Designing a minibinder against the PCI domain of a mosquito proteasome subunit

How can a small helical protein grip a surface where positively charged arginines lie among greasy side chains and polar amides? It must accommodate the charges while covering the nonpolar surface between them. The target is the PCI domain of probable 26S proteasome non-ATPase regulatory subunit 3 from Anopheles stephensi. All structures and outcomes here are computed predictions, which real binding may not follow.

Target: ARFLYYLGRIKAAKLEYSVAHKQLVQALRKAPQQAAVGFRQTVQKLVIVVELLLGDIPERKVFRQAALRRSLGPYFQLTQAVRMGNLQRFGEVLENFGEQFRQDHTFTLIIRLRHNVIKTAIRSIGLAYSRISPQDIARKLGLDSPEDAEFIVAKAIRDGVIDATLDPEKGYMRTKESTD

Starting 68-residue binder: SKKAEAKKEVDELIAELKNPPKDKKELNKFLDDGLDKIYYLQKKFPNYEELIMKAEKQYLKAIKRLDQ

This is the structural model for those sequences.
């Protein structure tokens, strides 16, 4: 079980999240339920982060486990911030629990989730607004400037996260409904 | 209004979460119920996440009772 855990850590560090996930889940399944609570806590924390990096939201039953509930509290908060696409909340979770994430050796992976949070937030904005300015997007996402919002939106359009266009003359992002 | 309804149900959950039982077996059931209610409110009121976040914070405080 520990061998699979360390392989999963290596794969996650190398950005191979699907392989990491398979190895970490296998490590959990092989760990004794009652005799290895500390190890199960460690592996479950990394499974949660890797699932979030894959774009999946861990199920409620993960956090409902009585033996793991206390140690997974910060990871529940992290999961909720990522699910909501709330960049401000994500920042608060990092501020409040950063030391715990460092002790858990998950901090560097958790920082990578910012991209997933931004994607979710941009998708939500696109669903809520037919037209919105980069200034308003920057305000909603807590970005330093409208220029940062323009860059993020342009990337999101290119990546297919949102079906929209950016009008540089008027400074609006417009969502488009496909007629095709 | 839907916001007022959400606020009422969230405030009720927060009030419950402020009174965790002392017995460890009852505490674990209490925390199971609290978590289930958070997910229920999340589904019922999908546009009121800031309100639900307050209950989540209170749930995290209640979890600390497991420390002793």
């Amino acid at each position: 079980a520990r061998f699979l855990y360390y392989l999963g850590r290596i794969k996650a560090a190398k950005l191979e999240y699907s392989v990491a996930h398979k190895q970490l889940v296998q490590a959990l399944r092989k760990a004794p339920q009652q005799a290895a609570v500390g190890f199960r806590q460690t592996v479950q924390k990394l499974v949660i982060v890797v699932e979030l990096l894959l774009g999946d939201i861990p199920e409620r039953k993960v956090f409902r486990q009585a033996a793991l509930r206390r140690s997974l509290g910060p990871y529940f908060q992290l999961t909720q911030a990522v699910r909501m696409g709330n960049l401000q909340r994500f920042g608060e979770v990092l501020e409040n629990f950063g030391e715990q994430f460092r002790q858990d050796h998950t901090f560097t992976l958790i920082i990578r989730l910012r991209h997933n949070v931004i994607k979710t937030a941009i998708r939500s904005i696109g669903l809520a607004y037919s037209r919105i300015s980069p200034q308003d997007i920057a305000r909603k996402l807590g970005l330093d400037s409208p220029e940062d919002a323009e860059f993020i939106v342009a990337k999101a359009i290119r990546d297919g996260v949102i079906d929209a266009t950016l009008d540089p003359e008027k400074g609006y992002m417009r969502t488009k409904e496909s007629t095709d | 209004s839907k916001k007022a309804e959400a606020k009422k149900e969230v405030d009720e959950l927060i009030a419950e979460l402020k009174n965790p039982p002392k017995d460890k077996k009852e505490l674990n059931k209490f925390l199971d119920d609290g978590l289930d209610k958070i997910y229920y409110l999340q589904k019922k009121f999908p546009n009121y996440e800031e309100l639900i976040m307050k209950a989540e914070k209170q749930y995290l405080k209640a979890i600390k009772r497991l420390d002793q």

The binder's helix 2 faces target R60, F63, R64 and F76, while helix 3 runs past target M84, Q80, Q77 and R70. Each variant is compared with the parent sequence, the best design so far. Edits always refer to binder residues.

1. Does the I63->W variant hold the target more tightly? Seemingly not; its predicted grip is far looser. In helix 3, I63 rests against target R69 and R70. With tryptophan, no reliable placement emerges, perhaps because the large ring cannot fit beside those arginines.

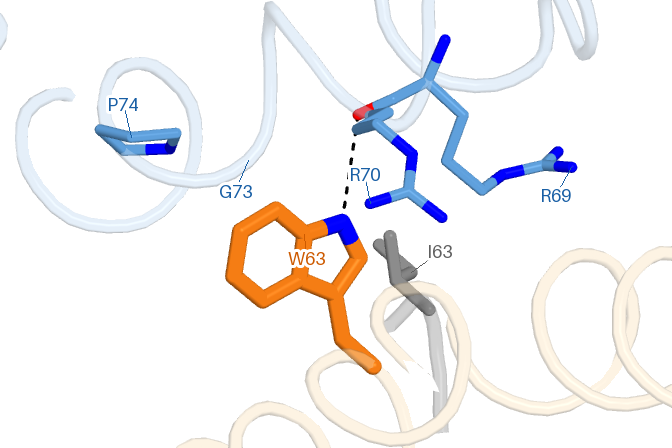
I63->W near target R69 and R70, with the old side chain gray, the new one orange and target residues blue. The close-ups each come from a single predicted structure, whose polar contacts are dashed; the text counts only contacts that most of the models share.

2. Is D32->E/E49->Q harmful or helpful? Harmful, the prediction says. D32 in helix 2 pairs with target R69, and E49 in helix 3 with target R83. The variant docks differently: E32 meets target Y6, R9 and H105, while Q49 only grazes target K14. One acid is lengthened and the other neutralized, so the cause cannot be assigned.

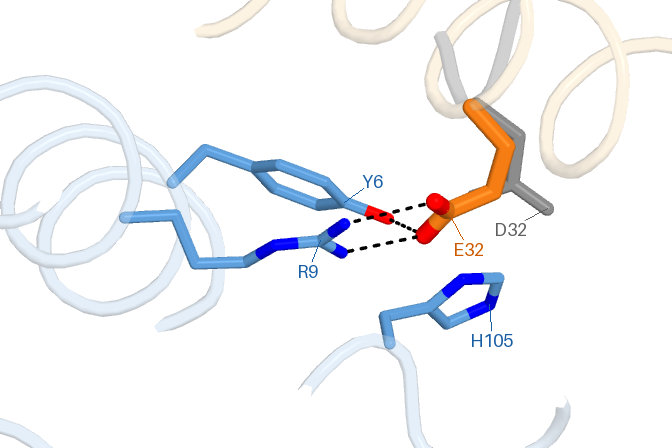
D32->E with target Y6, R9 and H105.

3. Does L35->I/E56->N weaken the hold? No, the modelled hold becomes firmer. In helix 2, I35 keeps leucine's contacts with target R60, R64 and F76 but loses F63. In helix 3, the shorter, neutral N56 leaves target F76, keeps the hydrogen bond to Q80 and adds a backbone hydrogen bond with Q77. The helices may seat better, though neither edit can take sole credit. Both carry forward.

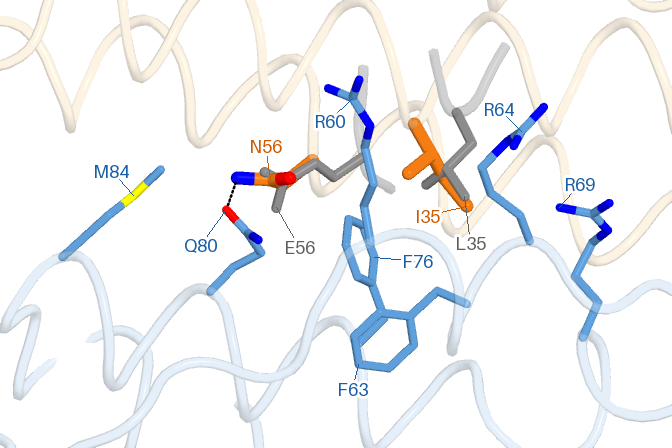
L35->I/E56->N with target R60, F63, R64, F76 and Q80.

4. Should L31->I/D36->N be kept? No; it is predicted to undermine binding badly. In helix 2, L31 leans on target R69, and D36 forms salt bridges with target R60 and R64. The variant finds no dependable binding position. Losing the acid's charge is a plausible cause, but the changed branching at 31 may contribute.

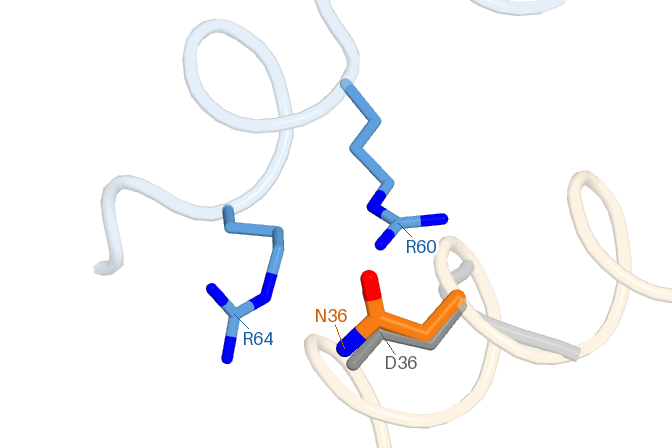
D36->N with target R60 and R64.

5. Does M53->Y/N56->F tighten the grip? Seemingly not; the computed grip loosens. In helix 3, M53 lies against target Q80, M84 and R89, and N56 hydrogen-bonds with Q77 and Q80. The binder relocates, bringing Y53 to target K14 and F56 to I10, A13 and K14. Together the rings may be too bulky for the original site.

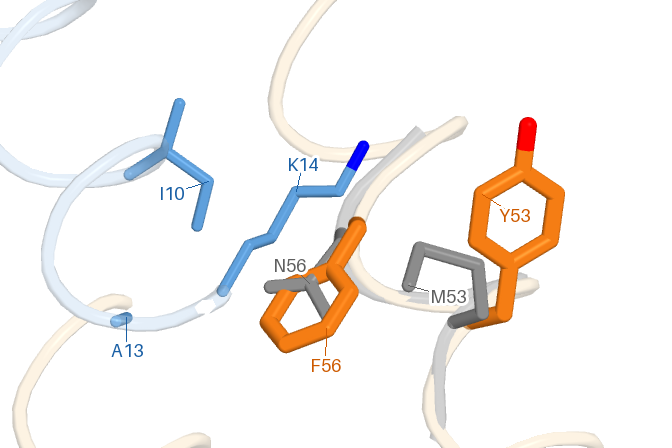
M53->Y/N56->F with target I10, A13 and K14.

6. Does M53->I help or harm? It harms predicted binding greatly. Isoleucine still touches target M84 and R89 but no longer reaches Q80, and new contacts elsewhere do not compensate. This spot probably needs methionine's length and flexibility as well as its greasiness.

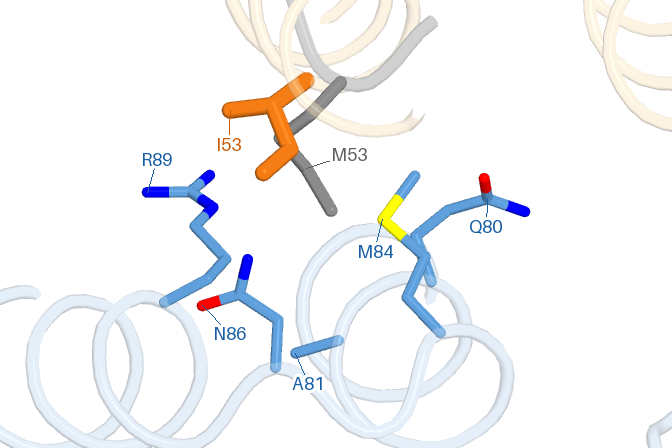
M53->I with target Q80, M84 and R89.

7. Does N28->S/K57->L reduce the hold? Yes, the expected hold falls sharply. N28 in helix 2 hydrogen-bonds with target R69. K57 in helix 3 sits near the like-charged target R89 but also pairs with target E92. No convincing complex forms with serine and leucine. Relieving the repulsion sacrifices a salt bridge, though shortening residue 28 could matter too.

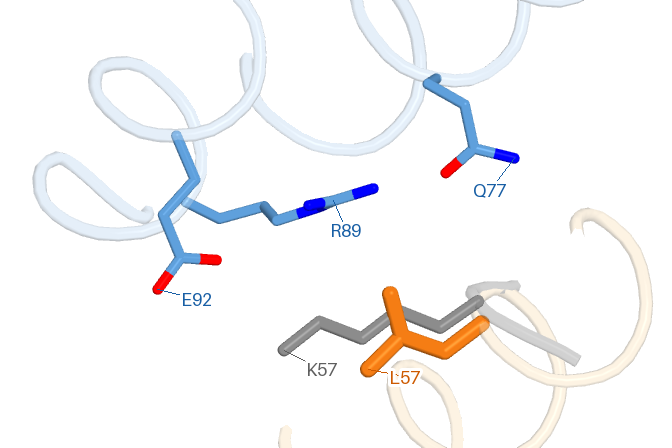
K57->L with target Q77, R89 and E92.

8. Is D32->K worth keeping? No; modelled binding suffers severely. The parent sequence's D32 forms salt bridges with target R64 and R69, whereas the lysine variant has no trustworthy docking position. A positive charge between these arginines likely turns attraction into repulsion.

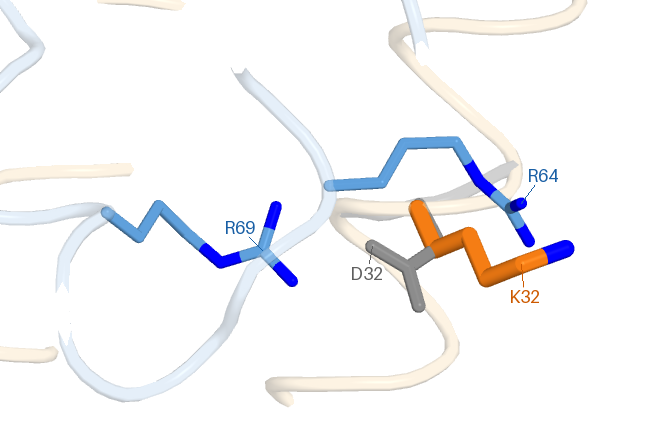
D32->K with target R64 and R69.

9. Does the Q42->K/N56->E variant bind more tightly? Seemingly not; its predicted grip is much weaker. Q42 in helix 2 hydrogen-bonds to target Q80 and touches R83 and M84. The binder moves, with K42 skimming target A13 and R112, and E56 trading Q77 and Q80 for I10 and a salt bridge to K14. Target R83 may repel lysine, but the edits are not tested separately.

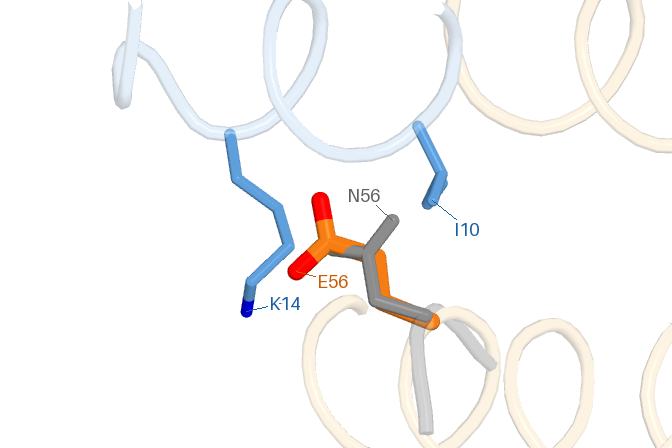
N56->E with target I10 and K14.

10. Is Q42->N/N56->E helpful or harmful? Very harmful, according to the prediction. Both original side chains hydrogen-bond to target Q80, and their replacements yield no credible placement. Glutamate at 56 is shared with the previous variant, which makes it suspect, yet the starting design docks with it. The shorter amide at 42 may share responsibility.

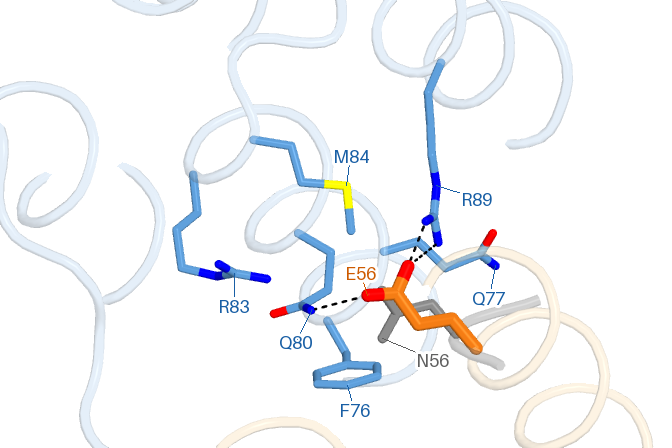
N56->E with target Q77, Q80 and R83.

11. Does E49->I/D67->P loosen the hold? Yes, the computed hold drops steeply. At opposite ends of helix 3, E49 touches target M84 and D67 pairs with target R70. I49 makes no lasting contact, and P67 merely brushes target F3. Proline removes the charge and may distort the helix, although the edit at 49 could also hurt.

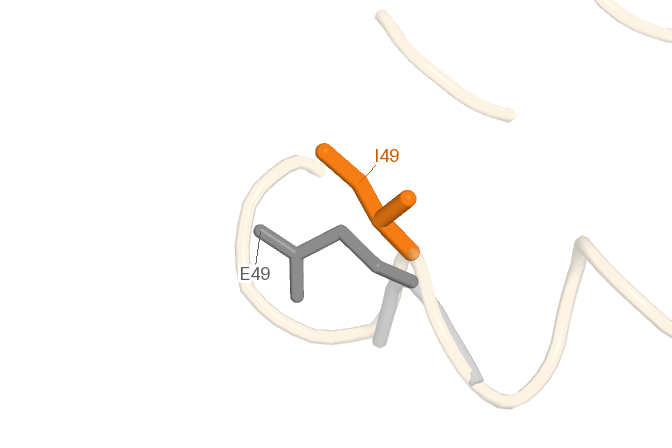
E49->I, with no target residue near enough to draw.

12. Should I35->V/E49->D go forward? Yes; it is expected to boost binding. The smaller V35 stays against target R60 and R64 and exchanges F76 for F63, while D49 keeps its charge and its contact with target M84. Binder N56 gains a hydrogen bond to target Q77 and loses the one to Q80. Shorter side chains may allow a closer fit, but the gain belongs to the pair. Both join the parent sequence.

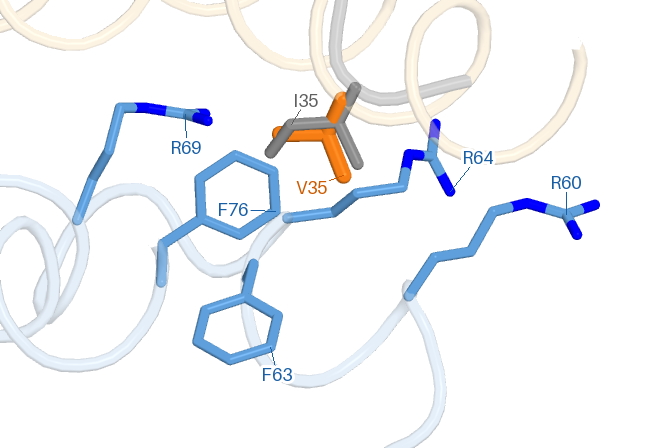
I35->V with target R60, F63, R64 and F76.

13. Does K43->R/Y59->Q give a tighter grip? Seemingly not; the modelled grip slackens greatly. K43 in helix 2 hardly meets target R83, and R43 finds no stable partner. Y59 in helix 3 hydrogen-bonds to target R69 and lies against F76, whereas Q59 only grazes F76. Losing tyrosine's ring and hydroxyl is the likelier explanation.

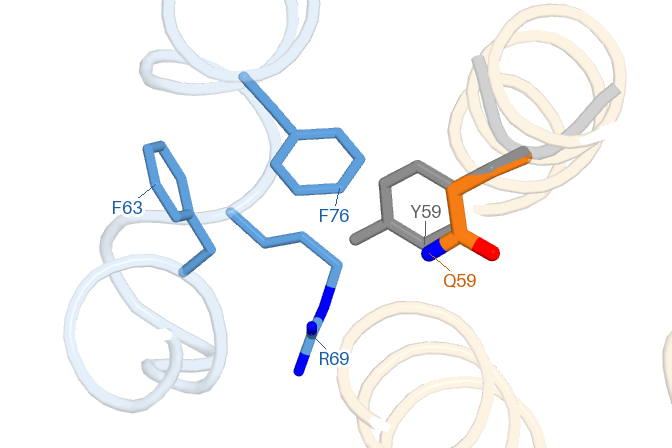
Y59->Q with target F63, R69 and F76.

14. Is Q42->V harmful or helpful? Helpful, as predicted here. Glutamine hydrogen-bonds to target Q80 and R83; valine gives up those bonds and nestles against R83 and M84. Binder V35, I38 and Y39 also gain contacts with target F76, Q80 and R83, respectively. A compact nonpolar group seems to suit methionine and arginine's hydrocarbon stem. The edit carries forward.

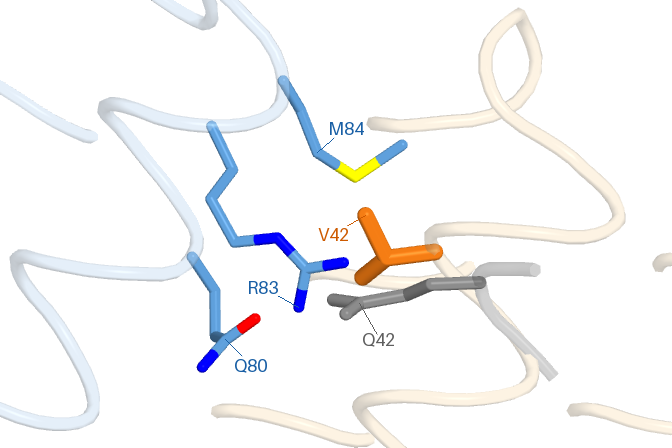
Q42->V with target Q80, R83 and M84.

15. Does D32->E reduce the hold? No, the predicted hold is about the same. The salt bridge shifts from target R69 to R64, and binder Y59 and L66 lose their contacts with R69. Either acid appears to serve, which casts suspicion on E49->Q in variant 2, though the parent sequence differs. D32 stays.

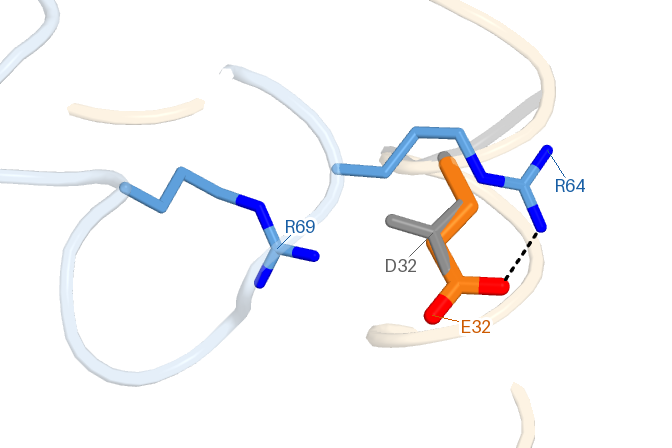
D32->E with target R64 and R69.

16. Should D36->F/N56->M be adopted? No; computed binding deteriorates badly. D36 pairs with target R60 and R64, and N56 hydrogen-bonds to target Q77. The variant has no well-defined placement. Both nonpolar replacements remove polar partners, so either could be responsible.

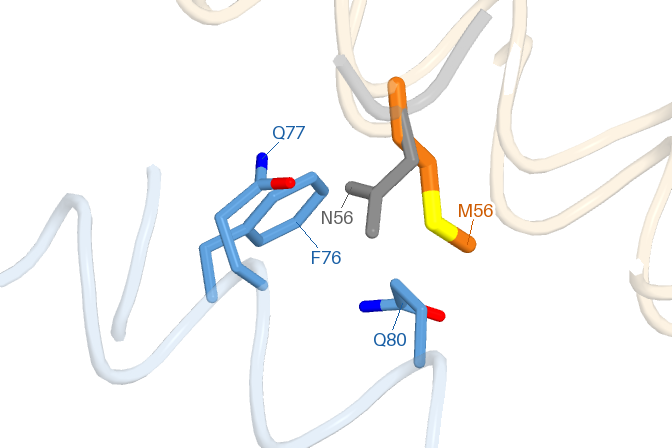
N56->M with target F76, Q77 and Q80.

17. Does the N28->E/L60->I variant hold on better? Seemingly not; its expected grip loosens. E28 retains the backbone hydrogen bond with target R69 and adds a salt bridge. In helix 3, I60 keeps leucine's contacts with target G73 and Q77 but misses F97. Binder V42 also leaves target M84, and N56 loses a hydrogen bond to Q77. These losses may outweigh the new charge pair.

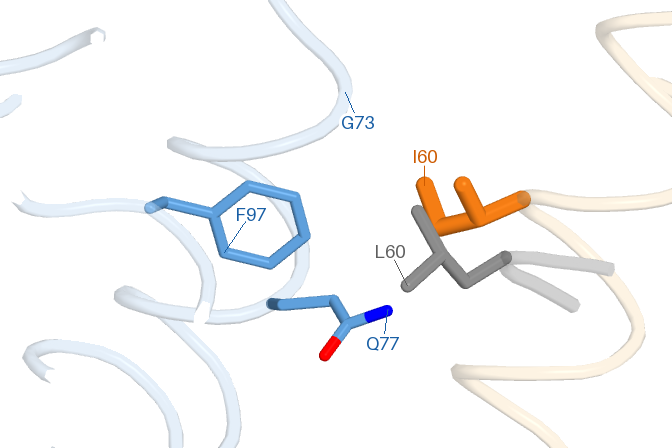
L60->I with target G73, Q77 and F97.

The best design is variant 14, which differs from the start by L35->V/Q42->V/E49->D/E56->N. Its predicted binding is far better, and its interface is modelled with confidence.

Final binder: SKKAEAKKEVDELIAELKNPPKDKKELNKFLDDGVDKIYYLVKKFPNYDELIMKANKQYLKAIKRLDQ

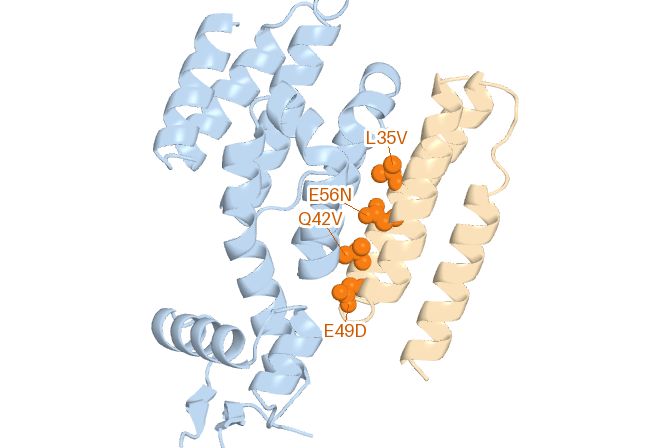
The final complex, with the target pale blue, the binder pale orange and side chains changed from the start as orange spheres.

What does this target want from a binder? The predictions favor acids facing its arginines: aspartate or glutamate at binder position 32 near target R64 and R69, D36 at target R60 and R64, and D67 at target R70. Between these charges they favor compact nonpolar packing, with V35 against target F63 and F76 and V42 against target R83 and M84. Binder Y39, never edited, spans target R60, F63, F76 and R83.

Along helix 3, they favor D49 near target M84 and N86, flexible M53 reaching target Q80, and the short amide N56 at target Q77. Binder K57 pairs with target E92, Y59 links target R69 and F76, L60 reaches target F97, and I63 rests on target R69.

The clearest things to avoid, each tested alone, are lysine at 32, isoleucine at 53 and tryptophan at 63. The predictions also disfavor removing the charge at 36, aromatic rings at 53 and 56, glutamine at 59 and proline at 67, but those cautions are less certain because they come from paired edits.